Student: The target is a bacterial YbbR-like domain-containing protein: MSTRDFVRRHVFHNLTLKLTSILLATGLWLAVASSPSSEVALDVAIIFRNMPPELEISSENIPSVQIRVRGPERVVRRLQPSDVHAEIDLKDMKPGEHSFDLTKAIGVPDRLEIAQVVPSEVRIQLDTRATRWVPVRPRVVGSFPEGYHLAATRPDPDRVQIIGPTKEIAAVDAAITDPIDVSGVLDSMTVMRPAYVSDPLIQVTGPHPIRITITVEKDKTSSSGNSDSSKPASNKSE

The starting minibinder is: QFYALFYYFVHSGDPEQGFRYLRLALRQAIKNDEARRAFKMVNRFYRRYVKNGDEEHARRFEQLLRFLKRRIQ

In silico complex, binder last:
Amino acid sequence: MSTRDFVRRHVFHNLTLKLTSILLATGLWLAVASSPSSEVALDVAIIFRNMPPELEISSENIPSVQIRVRGPERVVRRLQPSDVHAEIDLKDMKPGEHSFDLTKAIGVPDRLEIAQVVPSEVRIQLDTRATRWVPVRPRVVGSFPEGYHLAATRPDPDRVQIIGPTKEIAAVDAAITDPIDVSGVLDSMTVMRPAYVSDPLIQVTGPHPIRITITVEKDKTSSSGNSDSSKPASNKSE
Amino acid sequence: QFYALFYYFVHSGDPEQGFRYLRLALRQAIKNDEARRAFKMVNRFYRRYVKNGDEEHARRFEQLLRFLKRRIQ
Repeated sequence: MSTRDFVRRHVFHNLTLKLTSILLATGLWLAVASSPSSEVALDVAIIFRNMPPELEISSENIPSVQIRVRGPERVVRRLQPSDVHAEIDLKDMKPGEHSFDLTKAIGVPDRLEIAQVVPSEVRIQLDTRATRWVPVRPRVVGSFPEGYHLAATRPDPDRVQIIGPTKEIAAVDAAITDPIDVSGVLDSMTVMRPAYVSDPLIQVTGPHPIRITITVEKDKTSSSGNSDSSKPASNKSE
Repeated sequence: QFYALFYYFVHSGDPEQGFRYLRLALRQAIKNDEARRAFKMVNRFYRRYVKNGDEEHARRFEQLLRFLKRRIQ
């Protein structure tokens, strides 16, 4: 029996084991090397730094910024929206429309890459801050007792100061209050209410709170004709 | 989001910048029909400021909460 046949079988057997080991090692390495990349989309906050105190952002819609971030799955999976933001420097900006490149404004943690930024630009409208005095318009609801009517609604103070973007300030006609229920009131009532404006960019700076005096009077079914006659007669009797 | 920026600026001693971001967040939330979520978030901030006795900032939160309550209804 040939020793040569035994050696060839052992050589081929060893080659098969070596090739199998190389394939397993290569396969394991490829599995480890290929398991890493994950891509996630997330919303990014825009930070405006060094905003001039005399300016306000008056843009009607600031778009959501979405980025796609690529990196190791463990890092990407732990990434929170608070870990990434876009920074826009407003130092020495003037009123008007300004465009900013978001692709250069976003930083991500080490080991992560930004694959995409949507949108790649943002337009920001800067406007001056304006103040205005506007009237207070109390809201009154409810029903009066039979024979009574609303005679007066007197806010004190009757005006409040508002501040906000010049464009939006000009459109405000009045500051309003929550509804005041006057059901069952026969004479007068006084309540304290804050004044507010519907636009969330507009702040009411004061004065606060508003004292609202609501006066209810009895209908003049018996007095309207007589008060005309009484007034001239009263003058004669003086 | 702008809520996180509000929190950051308030704790860094610049509440005026913080409130600018909060107001922008509320305008965006109303556009996206998320007024209820915005109300809950602002109410959480309001409770924190009332608990700490900061009356000026509490009043500003009350203005925003009243605005949001109207938009929900």

Tutor: All structures and binding outcomes here are computed predictions, not measurements.

Student: Is binding lost with the binder swaps Arg20 to Met and Arg60 to Met?

Tutor: No, predicted binding is preserved. The starting design has no reliable placement on the target. In the mutant, Met20 in helix 2 touches the target's Glu56, and Met60 in helix 4 touches its Gln203. That brings no clear gain, so the start remains the working design.

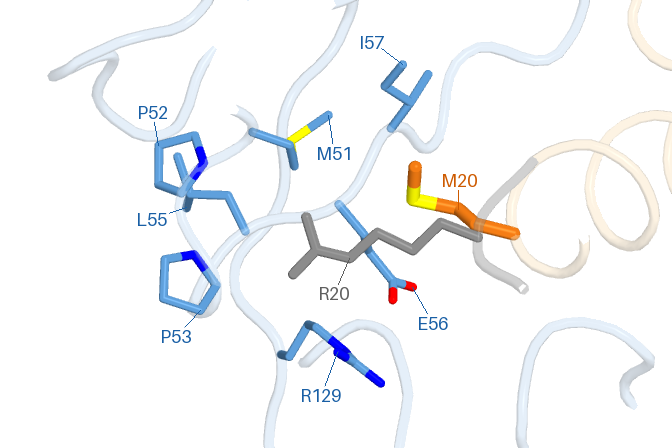
Arg20 to Met near target Met51, Glu56 and Arg129, with the old side chain gray, the new one orange and target residues blue. In every panel, a dashed line is a polar contact in that particular model; the discussion ignores those that don't recur across predictions.

Student: Would the mutant with Arg20 to Asn and Gln28 to Met bind less well?

Tutor: No, about as well, by prediction. Neither design settles convincingly on the target, so there are no contacts to compare, and both swaps are dropped.

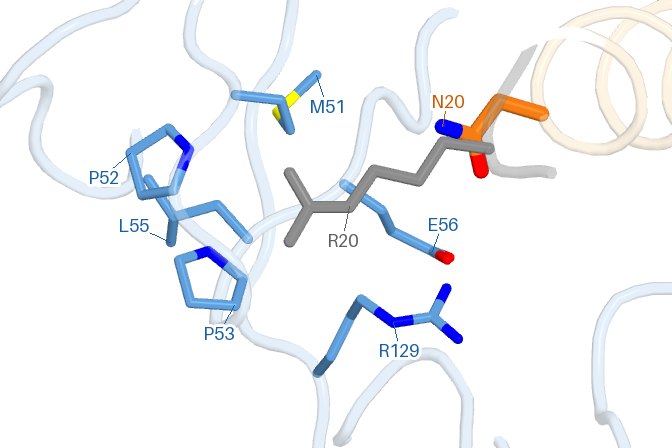
Arg20 to Asn, with target Met51, Glu56 and Arg129.

Student: Do Arg27 to Tyr and Arg59 to Ser reduce the binder's hold?

Tutor: Yes, the predicted hold is reduced. These swaps remove positive charges from helices 2 and 4, but the placement is still uncertain, so contacts cannot explain the decline. Neither is kept.

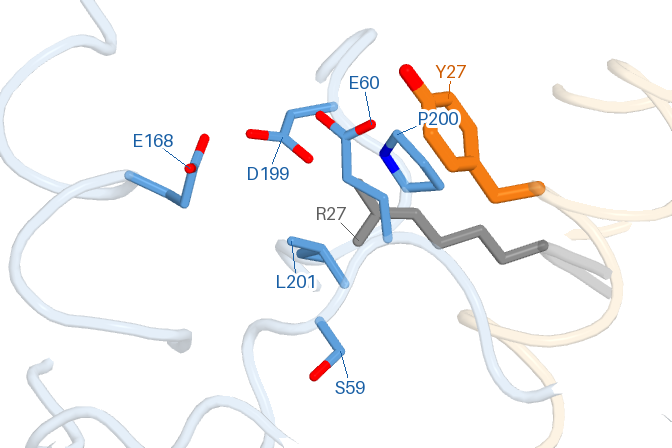
Arg27 to Tyr, with target Glu168, Pro200 and Leu201.

Student: Is binding lost with Arg59 to Trp and Phe67 to Ile?

Tutor: No, predicted binding rises greatly, and helix 4 now has a definite seat. Trp59 lies against the target's Pro194, His208 and Pro209, hydrogen bonding to the histidine. Ile67 rests on the target loop at Tyr196, Val197, Ser198 and Pro200. Nonpolar side chains plausibly suit these ring-rich surfaces, though either swap could be responsible. This becomes the working design.

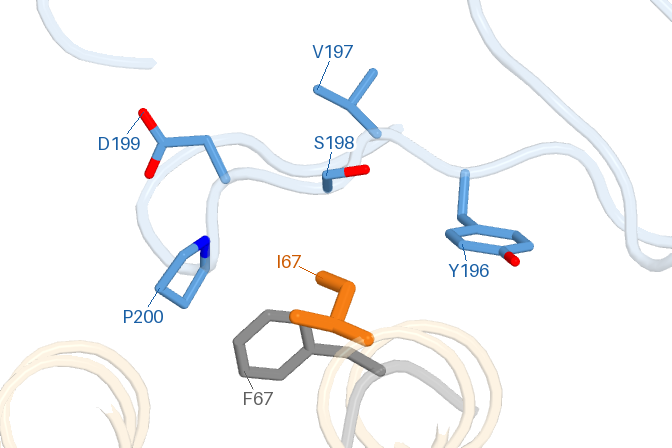
Phe67 to Ile, with target Tyr196, Val197, Ser198 and Pro200.

Student: Would the mutant with Arg27 to Tyr and Arg66 to Tyr bind less well?

Tutor: No, it is expected to bind about as well. Position 27 loses its salt bridge to target Glu168 but stays against Pro200 and Leu201. Position 66 loses its bridge to target Asp178 but still packs on that residue, Pro194 and Tyr196. Binder Arg23 also gains hydrogen bonds to the target backbone, which may compensate. The working design stands.

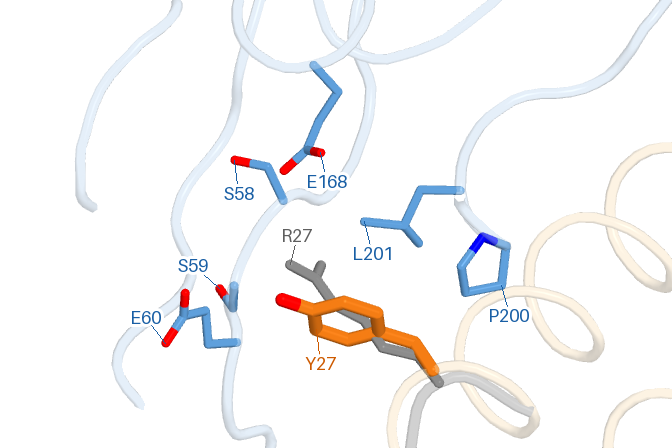
Arg27 to Tyr, with target Glu60, Glu168, Pro200 and Leu201.

Student: Do Gln28 to Ile and Trp59 to Leu loosen the hold?

Tutor: No, the modelled hold is about the same. Gln28 only grazes the target, and neither new residue makes a lasting contact, while binder Arg71 gains a hydrogen bond to the backbone of target Ser198. The tryptophan's contacts therefore look dispensable, although the working design keeps Trp59 and Gln28.

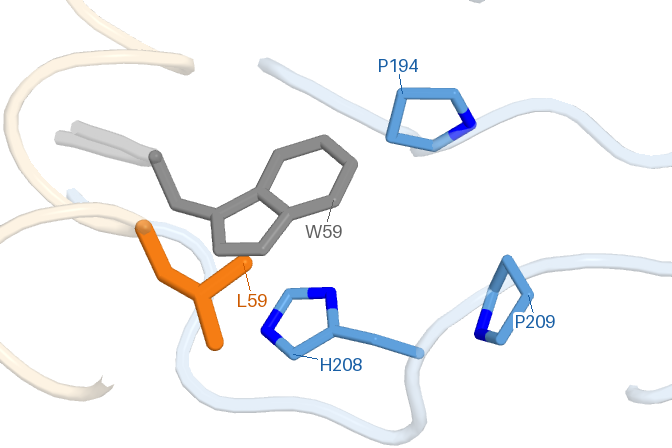
Trp59 to Leu, with target Pro194, His208 and Pro209.

Student: Is binding lost with Gln1 to Trp and Arg20 to Phe?

Tutor: Yes, predicted binding falls sharply, and the binder no longer has a reliable placement. Gln1, at the chain's tip, only brushes target Val44, whereas Arg20 packs on target Met51 and forms a salt bridge with Glu56. Phenylalanine cannot supply that charge, making it the likelier cause. Both swaps are discarded.

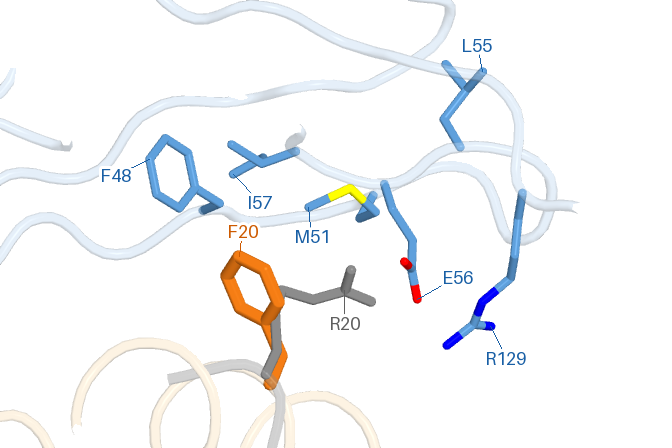
Arg20 to Phe, with target Met51, Glu56 and Arg129.

Student: Would the mutant with Tyr21 to His and Leu24 to His bind less well?

Tutor: No, it is predicted to bind better. Both sit in helix 2. His21 preserves the tyrosine's packing and backbone hydrogen bond with target Phe48. Leu24 touches target Ile57 and Ile62; His24 keeps Ile57, reaches Glu56 and Leu201, and hydrogen bonds to Glu56. A polar ring seems to suit this partly charged, partly greasy patch, but neighbouring contacts shift too, so neither swap gets sole credit. Both join the working design.

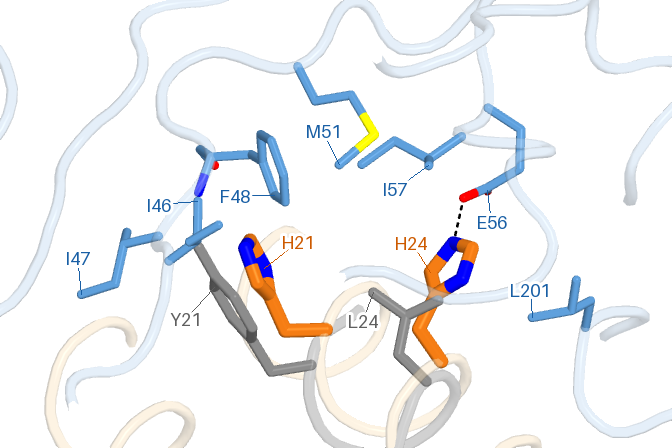
Leu24 to His and Tyr21 to His, with target Phe48, Glu56, Ile57 and Leu201.

Student: Do Phe9 to Arg and Arg20 to Asn reduce the hold?

Tutor: Yes, the computed hold weakens. In helix 1, Arg9 trades packing on target Ile47 for a hydrogen bond to the backbone of Ile46. Arg20 here bonds to the target backbone at Met51, Pro52 and Leu55 as well as pairing with Glu56; the shorter Asn20 loses all of that. Its earlier harmlessness may reflect a design with no settled interface to lose. Neither swap stays.

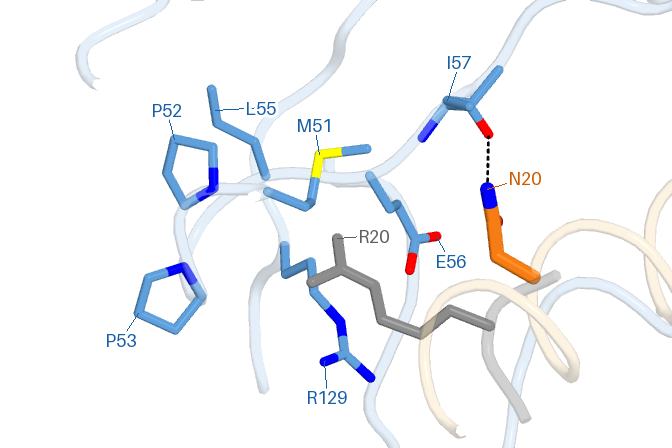
Arg20 to Asn, with target Met51, Pro52, Leu55 and Glu56.

Student: Is binding lost with Leu5 to Lys and Ile67 to Leu?

Tutor: No, it is preserved in the prediction. Lys5 gives up packing on target Ala45 and Ile47 but hydrogen bonds to the backbone of Ile46. Leu67 still rests on target Pro200, with Tyr196 replacing Val197 and Ser198, suggesting that either aliphatic shape fits. The working design is unchanged.

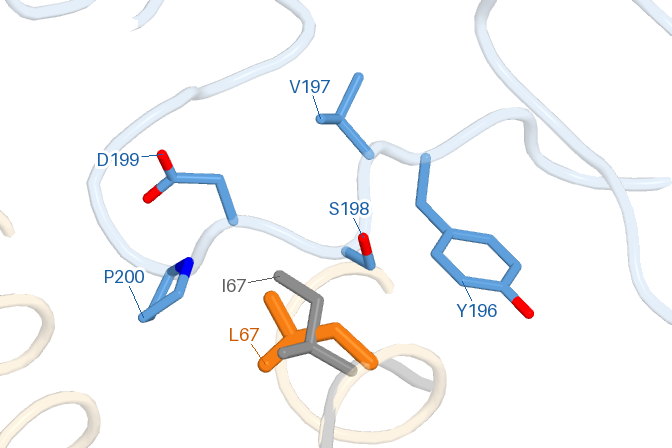
Ile67 to Leu, with target Tyr196, Val197, Ser198 and Pro200.

Student: Would the mutant with Gln28 to His and Arg60 to Lys bind less well?

Tutor: No, about as well, as modelled. Position 28 loses a hydrogen bond to target Asn61, and position 60 loses one to target Gln203. Neither bond appears essential, perhaps because water can replace such partners. The swaps are not carried forward.

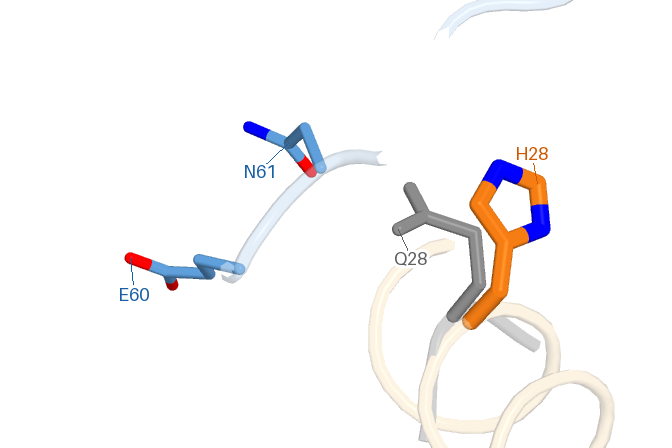
Gln28 to His, with target Glu60 and Asn61.

Student: Do Arg20 to Glu and Gln28 to Tyr loosen the hold?

Tutor: Yes, the predicted hold is weaker. Glu20 bonds to the backbone of target Ile57, but loses arginine's three backbone partners and puts a negative charge beside Glu56. Tyr28 loses the bond to target Asn61, as His28 does without evident cost, which points toward position 20. Both are dropped.

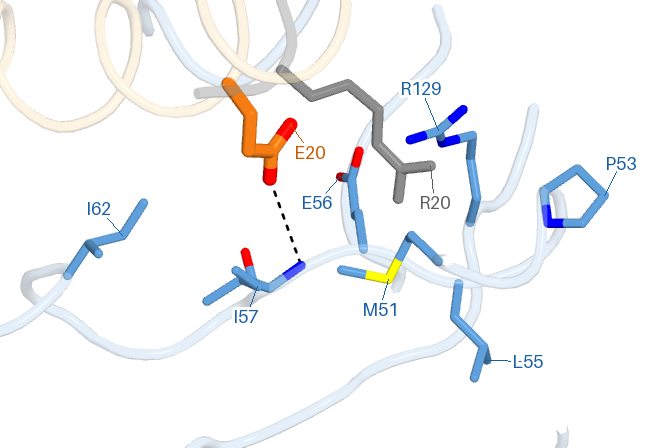
Arg20 to Glu, with target Met51, Leu55, Glu56 and Ile57.

Student: Is binding lost with Ala4 to Pro and Arg66 to Leu?

Tutor: No, predicted binding improves. Position 4 makes no steady contact with either residue. Leu66 packs on target Asp178 and Tyr196, as arginine does, and adds Pro194, while binder Lys69 takes over the salt bridge to Asp178. That division of labour may help, but Tyr66 touches the same three residues without a gain, and proline could act indirectly. Both swaps enter the working design.

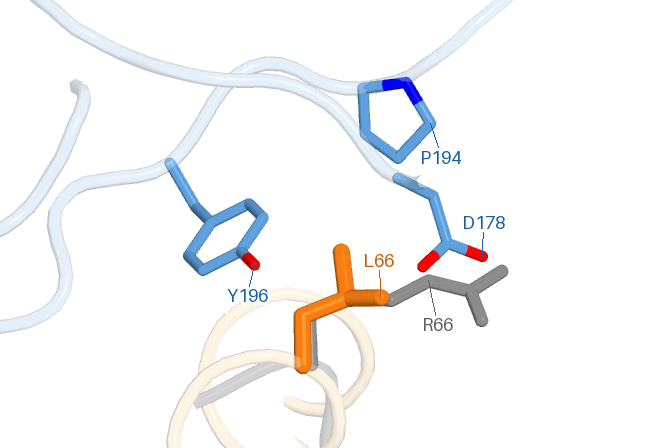
Arg66 to Leu, with target Asp178, Pro194 and Tyr196.

Student: Would the mutant with Phe39 to Tyr and Arg70 to Asp bind less well?

Tutor: No, it is expected to do about as well. Position 39, in helix 3, stays clear of the interface. Asp70 replaces a like-charge encounter with target Arg139 by a salt bridge and hydrogen bonds to Tyr196, but loses packing on Ile176. These effects may cancel, and the working design stands.

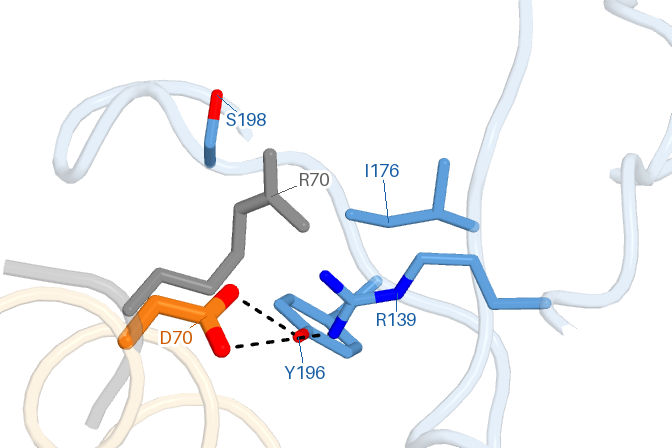
Arg70 to Asp, with target Arg139, Ile176 and Tyr196.

Student: Do Tyr8 to His and Leu66 to Glu reduce the hold?

Tutor: Yes, the modelled hold declines. Tyr8 packs on target Ile47, Arg49 and His85 and hydrogen bonds to Arg49 and Glu87, whereas the smaller His8 only skims Arg49. Glu66 keeps its packing but brings a negative charge beside target Asp178. Either could be costly, and neither is kept.

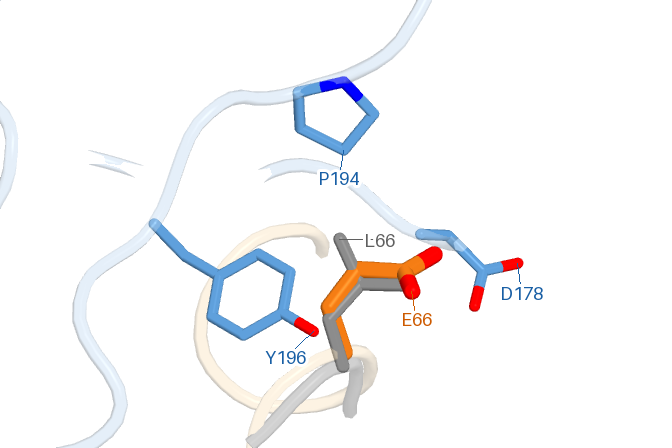
Leu66 to Glu, with target Asp178, Pro194 and Tyr196.

Student: Which design is best overall?

Tutor: The one carrying Pro4, His21, His24, Trp59, Leu66 and Ile67, with a confidently modelled interface and far better predicted binding than the start: QFYPLFYYFVHSGDPEQGFRHLRHALRQAIKNDEARRAFKMVNRFYRRYVKNGDEEHAWRFEQLLLILKRRIQ

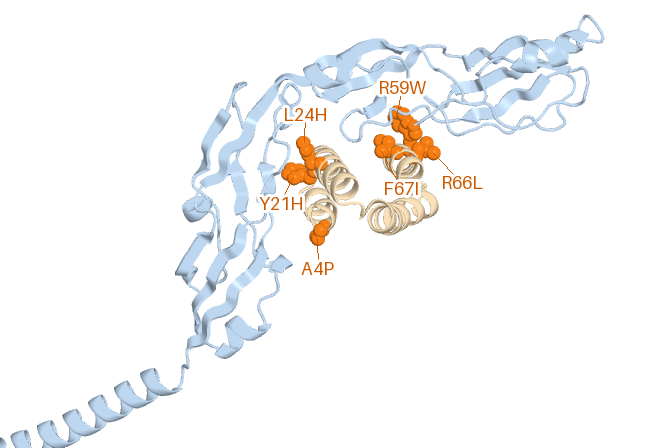
The final complex, with the target pale blue, the binder pale orange and side chains that differ from the start as orange spheres.

Student: What does this target want from a binder?

Tutor: Since the swaps come in pairs, individual roles are inferred. In helix 4, the predictions favor aliphatic side chains at 66 and 67 against the target loop from Pro194 to Pro200, with binder Lys69 meeting target Asp178. In helix 2, they favor Arg20 for the target's Glu56 and nearby backbone, with rings that both pack and hydrogen bond at 21 and 24. In helix 1, they favor aromatic Tyr8 and Phe9 over target Ile47.

Binder positions 28, 59, 60 and 70 look more forgiving. The things to avoid are replacing Arg20 once the binder is seated, giving up the aromatic packing of helix 1, and placing acidic side chains beside the target's Glu56 or Asp178.